# A helical minibinder against a DUF2845 protein

The target was a DUF2845 domain-containing protein from Pseudomonadaceae. Its site lay mainly on β-strands, which presented a mix of exposed backbone, hydrophobic side chains and arginines.

Target sequence: MKKLIFIIFLLPIYVQASMRCGSGIISEGDTIFEVERKCGSPTSREVMNPIIDPNGRTPVNSVPVENWVYGDNNGMYYFLRFINGKLEKIESRRL

Starting binder, 63 residues: HHHHDEEEEARDRAEFAVEQALIQLELAIDAVKKAGGPGAKFILKILKFQYKFYARLLKKLQQ

Predicted starting complex, target first:
């Protein structure tokens, strides 16, 4: 019984991924503005703007995408993907 | 090199998962403080105990 209770405490329960930065917390769904305001400039930033068909009829990349990296924090790097100005995914990897 | 990549990736995912739990516990603690009401003190005691437990686990995963 006690060991089962400890196992339950070890299981993470979350709906949206979050990241602590400074004294703030950002979460999936936050805007680029909110994330930059709370976390400051990223260590690395890649911006992929939409590409419009030369005829202007069908865009190739219909929305902007940004990939940001924050780190390191004790060797951990955090990878943020923004789609159309909103934080869609947070991942982490130790390098 | 490659078999170490699998173990490192699993450890990284475990560390991230424990970190997520700590963030969610912090948010839950703040929400209960703001909501108040009957039993808030008891719920806060439980949540704060859980927070300390996961915090110790996180430190162990980072060593």
């Amino acid at each position: 019984m006690k060991k089962l209770i400890f196992i339950i405490f070890l299981l993470p329960i979350y709906v949206q991924a979050s990241m602590r930065c400074g004294s703030g917390i950002i979460s999936e769904g936050d805007t680029i503005f909110e994330v930059e305001r709370k976390c400051g400039s990223p260590t690395s930033r890649e911006v992929m703007n939409p590409i419009i068909d030369p005829n202007g009829r069908t865009p190739v990349n219909s929305v902007p995408v940004e990939n940001w990296v924050y780190g390191d924090n004790n060797g951990m790097y955090y990878f943020l993907r923004f789609i159309n100005g909103k934080l869609e995914k947070i991942e982490s990897r130790r390098l | 090199h490659h078999h170490h990549d699998e173990e490192e990736e699993a450890r990284d995912r475990a560390e991230f998962a424990v970190e997520q739990a700590l963030i969610q516990l912090e948010l839950a603690i703040d929400a209960v403080k703001k909501a108040g009401g009957p039993g808030a003190k008891f719920i806060l005691k439980i949540l704060k105990f859980q927070y300390k437990f996961y915090a110790r686990l996180l430190k162990k995963l980072q060593q």

Every structure and outcome here reflects a computed prediction of the interface, and none was measured at the bench.

The starting binder lay against the site with its first helix. Binder Asp12 and Glu15 paired with target Arg94, and binder Glu26 with target Arg20. Along the same face, binder Phe16, Gln20, Ile23 and Leu27 covered a strip running from target Ser92 past Ala17 to Ile25. Each step changed the template, meaning the best design up to that point.

## The middle of the first helix

Step 1, A21M/I23W/F53I, was predicted to destabilize the complex. Binder Ile23 had rested on target Ser18, Met19 and Ile25, whereas binder Ala21 and Phe53 had no lasting contact. The variant could not be placed reliably. Tryptophan may have been too bulky for that patch, although the other changes could have disturbed the binder's own packing.

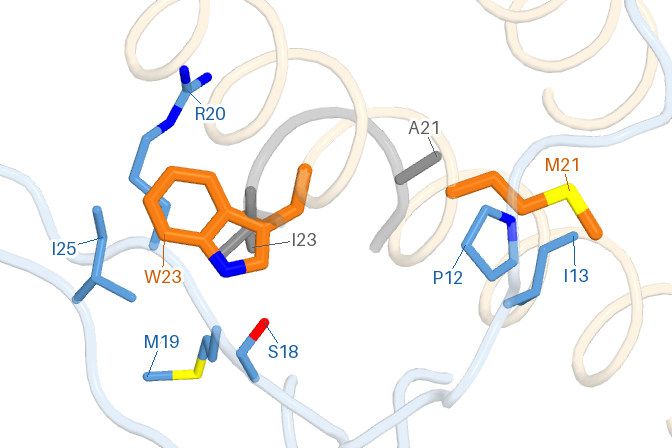
I23W and A21M near target Ser18, Met19 and Ile25, with old side chains in gray, new ones in orange and target residues in blue. In every panel, a dashed line is a polar contact in that particular model; the discussion ignores those that don't recur across predictions.

Step 2, Q20N/Q24E/F53L, was also predicted to destabilize the complex, and left the binding mode uncertain. Binder Gln20 had hydrogen-bonded to the backbone of target Ser18, and both glutamines had leaned on target Tyr14. A shorter amide or a new charge beside that ring could have been responsible, but neither was tested alone.

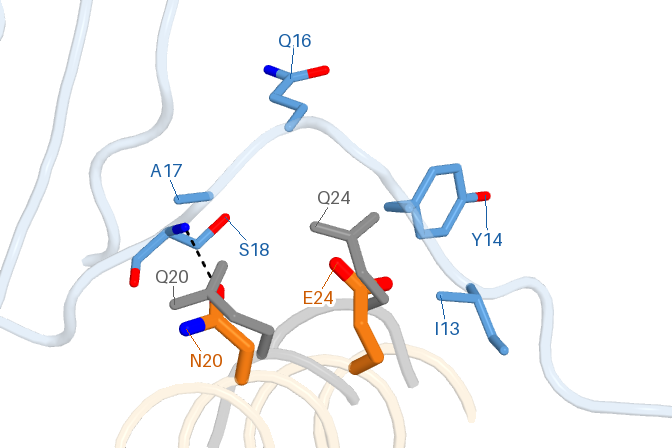
Q20N and Q24E beside target Tyr14, Ala17 and Ser18.

For step 3, A17K/E19I/Q50Y/Y51W, the prediction was a less stable complex with no dependable geometry. Isoleucine could not replace the hydrogen bond from binder Glu19 to target Tyr78, which offered one explanation. Of the other binder residues changed, only Tyr51 had reached the target, grazing its Arg20.

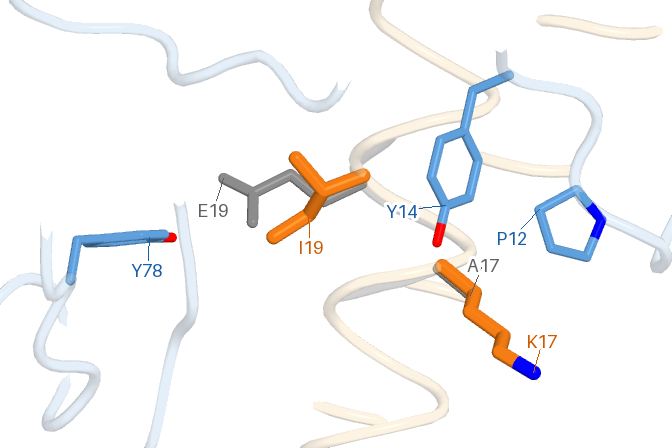
E19I and A17K, overlaid on the template's pose, with target Pro12, Tyr14 and Tyr78.

## Along the target's C-terminal strand

Step 4, E9Y/D12E/F16Q/Q20S, was predicted to stabilize the complex and became the template. Binder Phe16 had lain against target Ala17, Ile90 and Ser92. Glutamine in its place hydrogen-bonded to the backbone of target Ile90 and Ser92 and to the Ser92 side chain. An amide can both donate and accept hydrogen bonds, so it plausibly suited exposed strand backbone better than a phenyl ring did.

The binder also shifted. Its Glu12 formed a salt bridge with target Arg93, where the aspartate had paired with Arg94, and still bonded to the Arg94 backbone. Binder position 9, previously unengaged, now set a tyrosine against target Arg93 and hydrogen-bonded to Glu91. The unchanged binder Arg13 gained a salt bridge to target Glu91 and a bond to the Ser92 backbone, while binder Ser20 kept the bond to target Ser18 with less packing. The gain belonged to the four changes as a group.

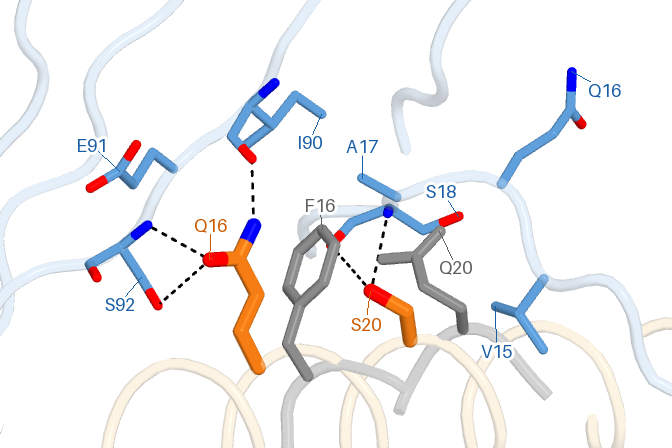
F16Q and Q20S against target Ala17, Ser18, Ile90, Glu91 and Ser92.

## The acidic flank and the second helix

Step 5, E19D/E26R/Q50V, was predicted to destabilize the complex severely, and no clear arrangement emerged. Binder Glu26 had paired with target Arg20, so arginine there probably turned attraction into repulsion. Valine also removed the amide of binder Gln50, a second-helix residue that had bonded to the backbone of target Phe9. Binder Glu19 had only brushed target Tyr78 in this template.

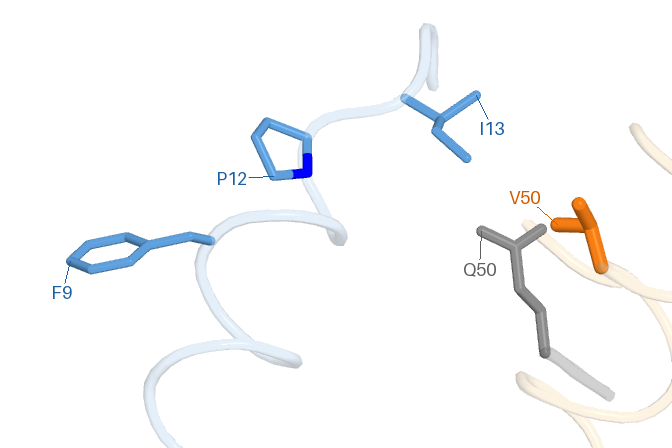
Q50V near target Phe9, Pro12 and Ile13.

Step 6, E15D/Q16S/E26T/Q50M, likewise brought a large predicted destabilization, with the binder's position unresolved. Serine was probably too short to reproduce the strand hydrogen bonds of binder Gln16. The other changes shortened the acid paired with target Arg94, removed the one paired with Arg20, and took away the amide near target Phe9. Any of these could have contributed.

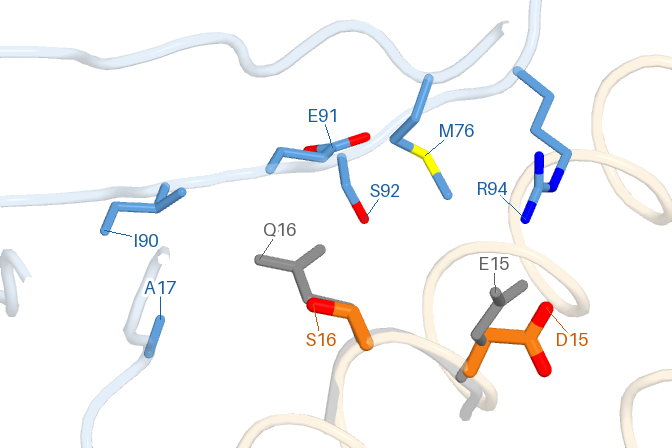
Q16S and E15D, superimposed on the template's pose, with target Met76, Ile90, Ser92 and Arg94.

## The N-terminal turns and their neighbours

Step 7, D5H/E8Q/K52F, was predicted to stabilize the complex, and all three changes were carried forward. Binder positions 5 and 52 made no persistent contact before or after, and position 8 went from none to a glancing touch on target Arg94. The contacts did not explain this gain.

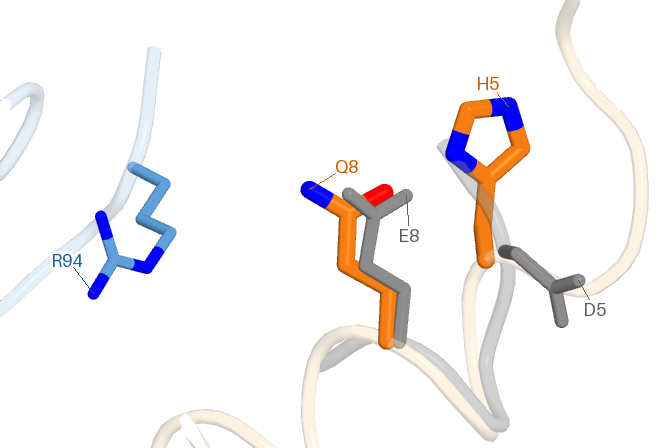
E8Q and D5H with target Arg94.

In step 8, E12V alone was predicted to destabilize the complex greatly. Binder Glu12 had lain along target Arg93, paired with its charge and hydrogen-bonded to the Arg94 backbone. With valine, the binder had no well-defined placement. A short, branched hydrocarbon can supply neither polar interaction, which suggested that the carboxylate was an anchor.

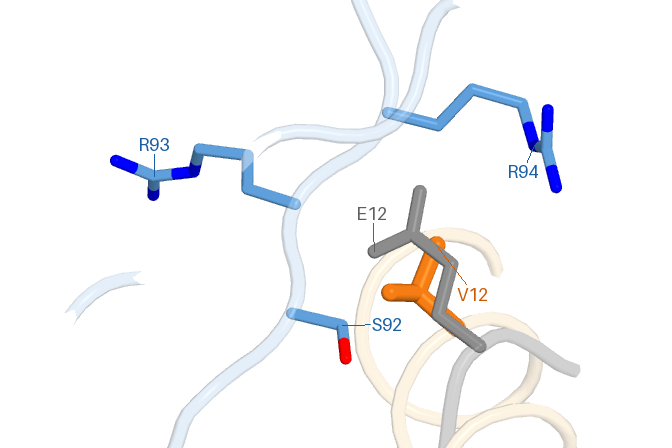
E12V beside target Ser92, Arg93 and Arg94.

Step 9, Y9F, was predicted to make the complex less stable. Binder Tyr9 had sat against target Arg93, and phenylalanine scarcely reached it. Only the hydroxyl differed, so it may have helped hold the ring in place, perhaps through the bond to target Glu91 seen in step 4. That bond was not evident in the current template, however.

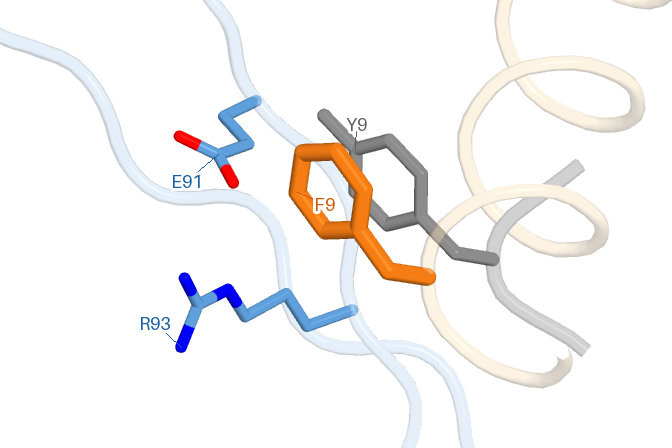
Y9F next to target Glu91 and Arg93.

Step 10, Y9A/R13V/E15L/S20F, was predicted to destabilize the complex sharply and gave no trustworthy docking. It removed the binder's ring from target Arg93 and its charged partners for target Glu91 and Arg94. It also put a bulky ring where binder Ser20 had fitted against target Ala17 and bonded to the Ser18 backbone. Lost pairing and crowding were both plausible causes.

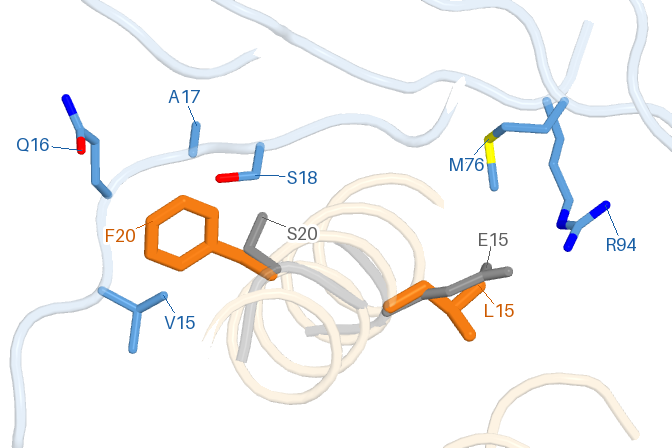
S20F and E15L, laid onto the template's pose, with target Ala17, Ser18, Met76 and Arg94.

With step 11, E12D/A21P/E26R, the complex was predicted to be far less stable, and its geometry was unsettled. Aspartate at binder position 12 had been accommodated in the starting pose but might have fallen short of target Arg93 in this one. Binder Ala21 had hardly met target Val15, yet a mid-helix proline could have distorted the whole binding face. The charge facing target Arg20 was also reversed again.

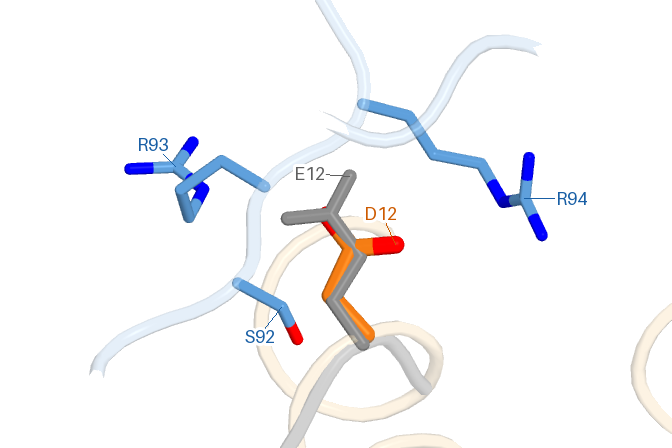
E12D, overlaid on the template's pose, with target Ser92, Arg93 and Arg94.

Step 12, R13K, was predicted to destabilize the complex strongly. Binder Arg13 had paired with target Glu91 and bonded to the Ser92 backbone, despite the like charge of target Arg93 nearby. Lysine kept the positive charge, but the binder could no longer be positioned with confidence. The reach and flat, multiple-donor shape of the guanidinium group therefore seemed to matter.

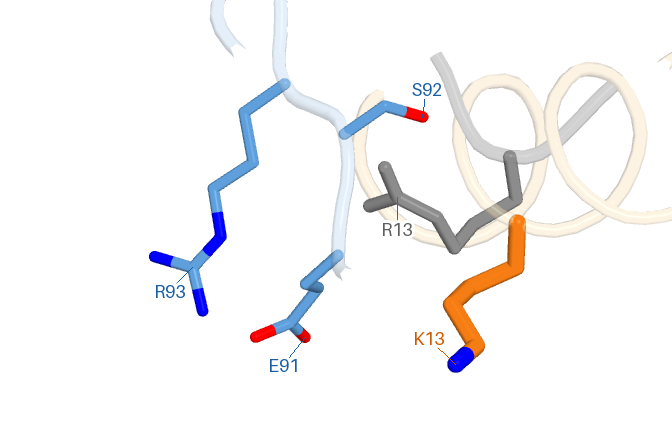
R13K facing target Glu91, Ser92 and Arg93.

## The hydrophobic patch

Step 13, I23L, was predicted to stabilize the complex and gave the new template. Leucine kept the isoleucine's contacts with target Ser18, Met19 and Ile25 and added target Arg20. Nearby, binder Gln24 gained a hydrogen bond to target Ser27, and binder Glu26 settled against target Ile25. Moving the branch one carbon outward probably improved the fit without adding bulk, and leucine is also generally more comfortable in a helix.

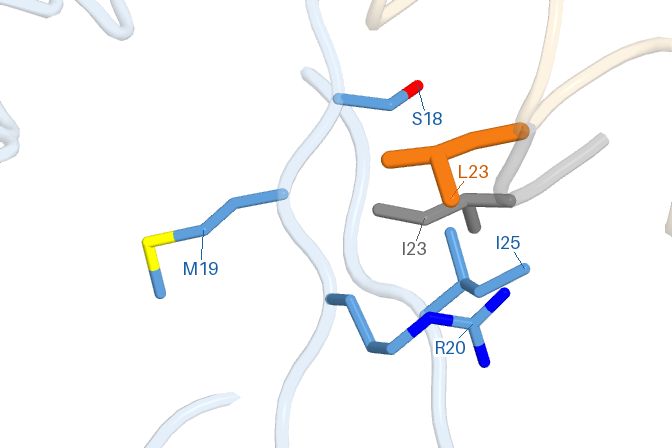
I23L among target Ser18, Met19, Arg20 and Ile25.

## Charged contacts and the edge of the site

Step 14, E12D/R13I/A21P/E26D, was predicted to destabilize the complex heavily, leaving no reliable model of the interface. It shortened the binder's acids facing target Arg93 and Arg20, removed its arginine from target Glu91, and again put proline in the helix. With so much altered, the cost of shortening either acid could not be separated out.

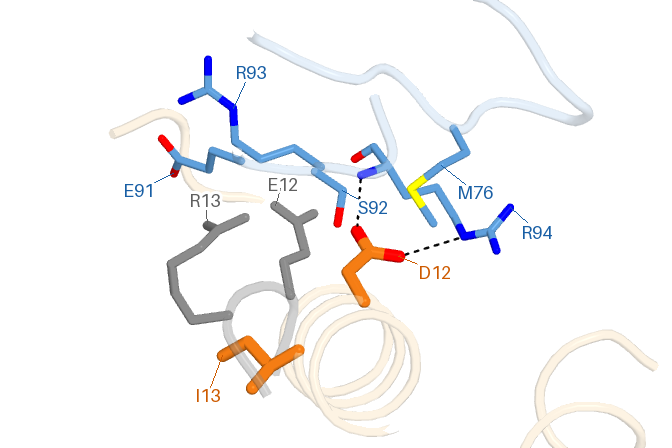
E12D and R13I near target Glu91, Ser92, Arg93 and Arg94.

Step 15, E12G/E19K/F49Y/F53E, produced a major predicted destabilization and an indeterminate pose. Glycine removed the side chain paired with target Arg93 and may have loosened the helix. Lysine replaced binder Glu19, which had packed against and hydrogen-bonded to target Tyr78. On the second helix, binder Phe49 had only skimmed target Phe9, and binder Phe53 had no regular partner on the target.

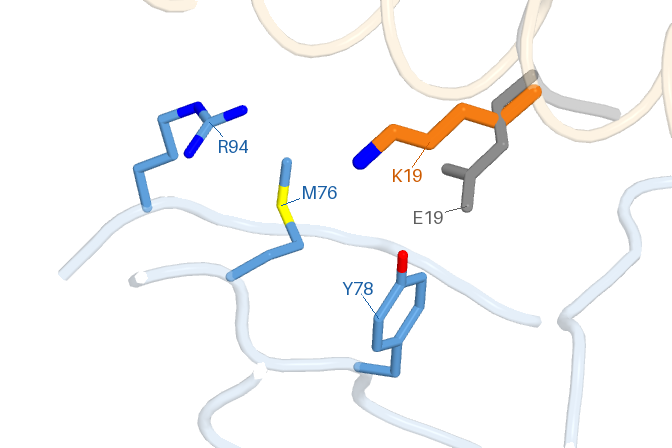
E19K, superimposed on the template's pose, with target Met76, Tyr78 and Arg94.

Step 16, E12Q/E15D/Q50M/Y54I, was predicted to destabilize the complex greatly, and the binder found no convincing position. Glutamine kept the length of binder Glu12 without its charge, while aspartate shortened the reach toward target Arg94. Binder Gln50 and Tyr54 had made only faint contacts around target Leu11 and Ile13, so weakened salt bridges were the likelier cause, though not an isolated one.

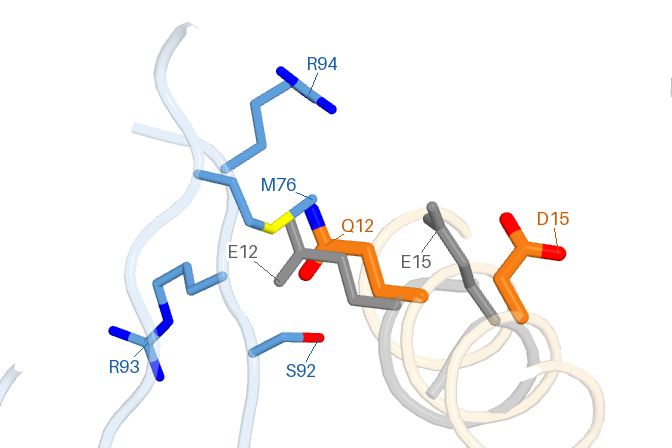
E12Q and E15D beside target Met76, Ser92, Arg93 and Arg94.

## The interface as a whole

The best design was the template from step 13, carrying D5H/E8Q/E9Y/D12E/F16Q/Q20S/I23L/K52F. It was predicted to form a far more stable complex than the starting binder, with a confidently modelled interface.

Its sequence: HHHHHEEQYARERAEQAVESALLQLELAIDAVKKAGGPGAKFILKILKFQYFFYARLLKKLQQ

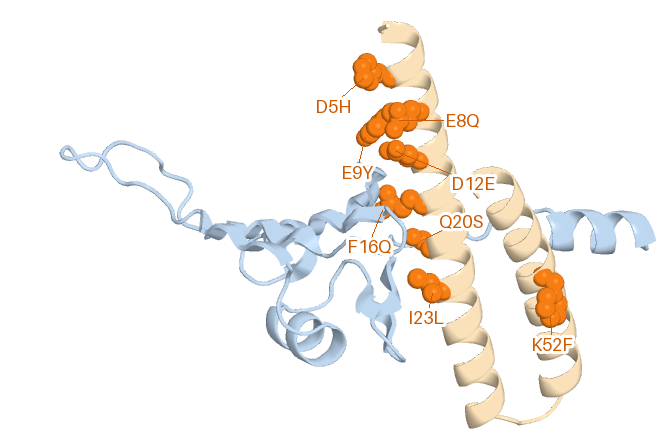
The whole final complex, with the target in pale blue, the binder in pale orange and side chains that differ from the start as orange spheres.

The predictions favored a continuous helix presenting polar side chains to the target's C-terminal strand. Single changes gave the firmest evidence: binder position 12 preferred glutamate to valine opposite target Arg93, position 13 arginine to lysine opposite target Glu91, and position 9 tyrosine to phenylalanine. Farther along, binder position 23 preferred leucine to isoleucine on the patch around target Met19 and Ile25, with binder Leu27 packing alongside.

Grouped changes and modelled contacts gave softer support to binder Gln16 and Ser20 for bonding to target backbone, and to binder Gln24 for target Ser18 and Ser27. The same held for glutamates at binder positions 15, 19 and 26, facing target Arg94, Tyr78 and Arg20 respectively. The predictions disfavored designs that removed, shortened or reversed these charges, put large rings at binder position 20 or 23, or introduced proline into the binding helix.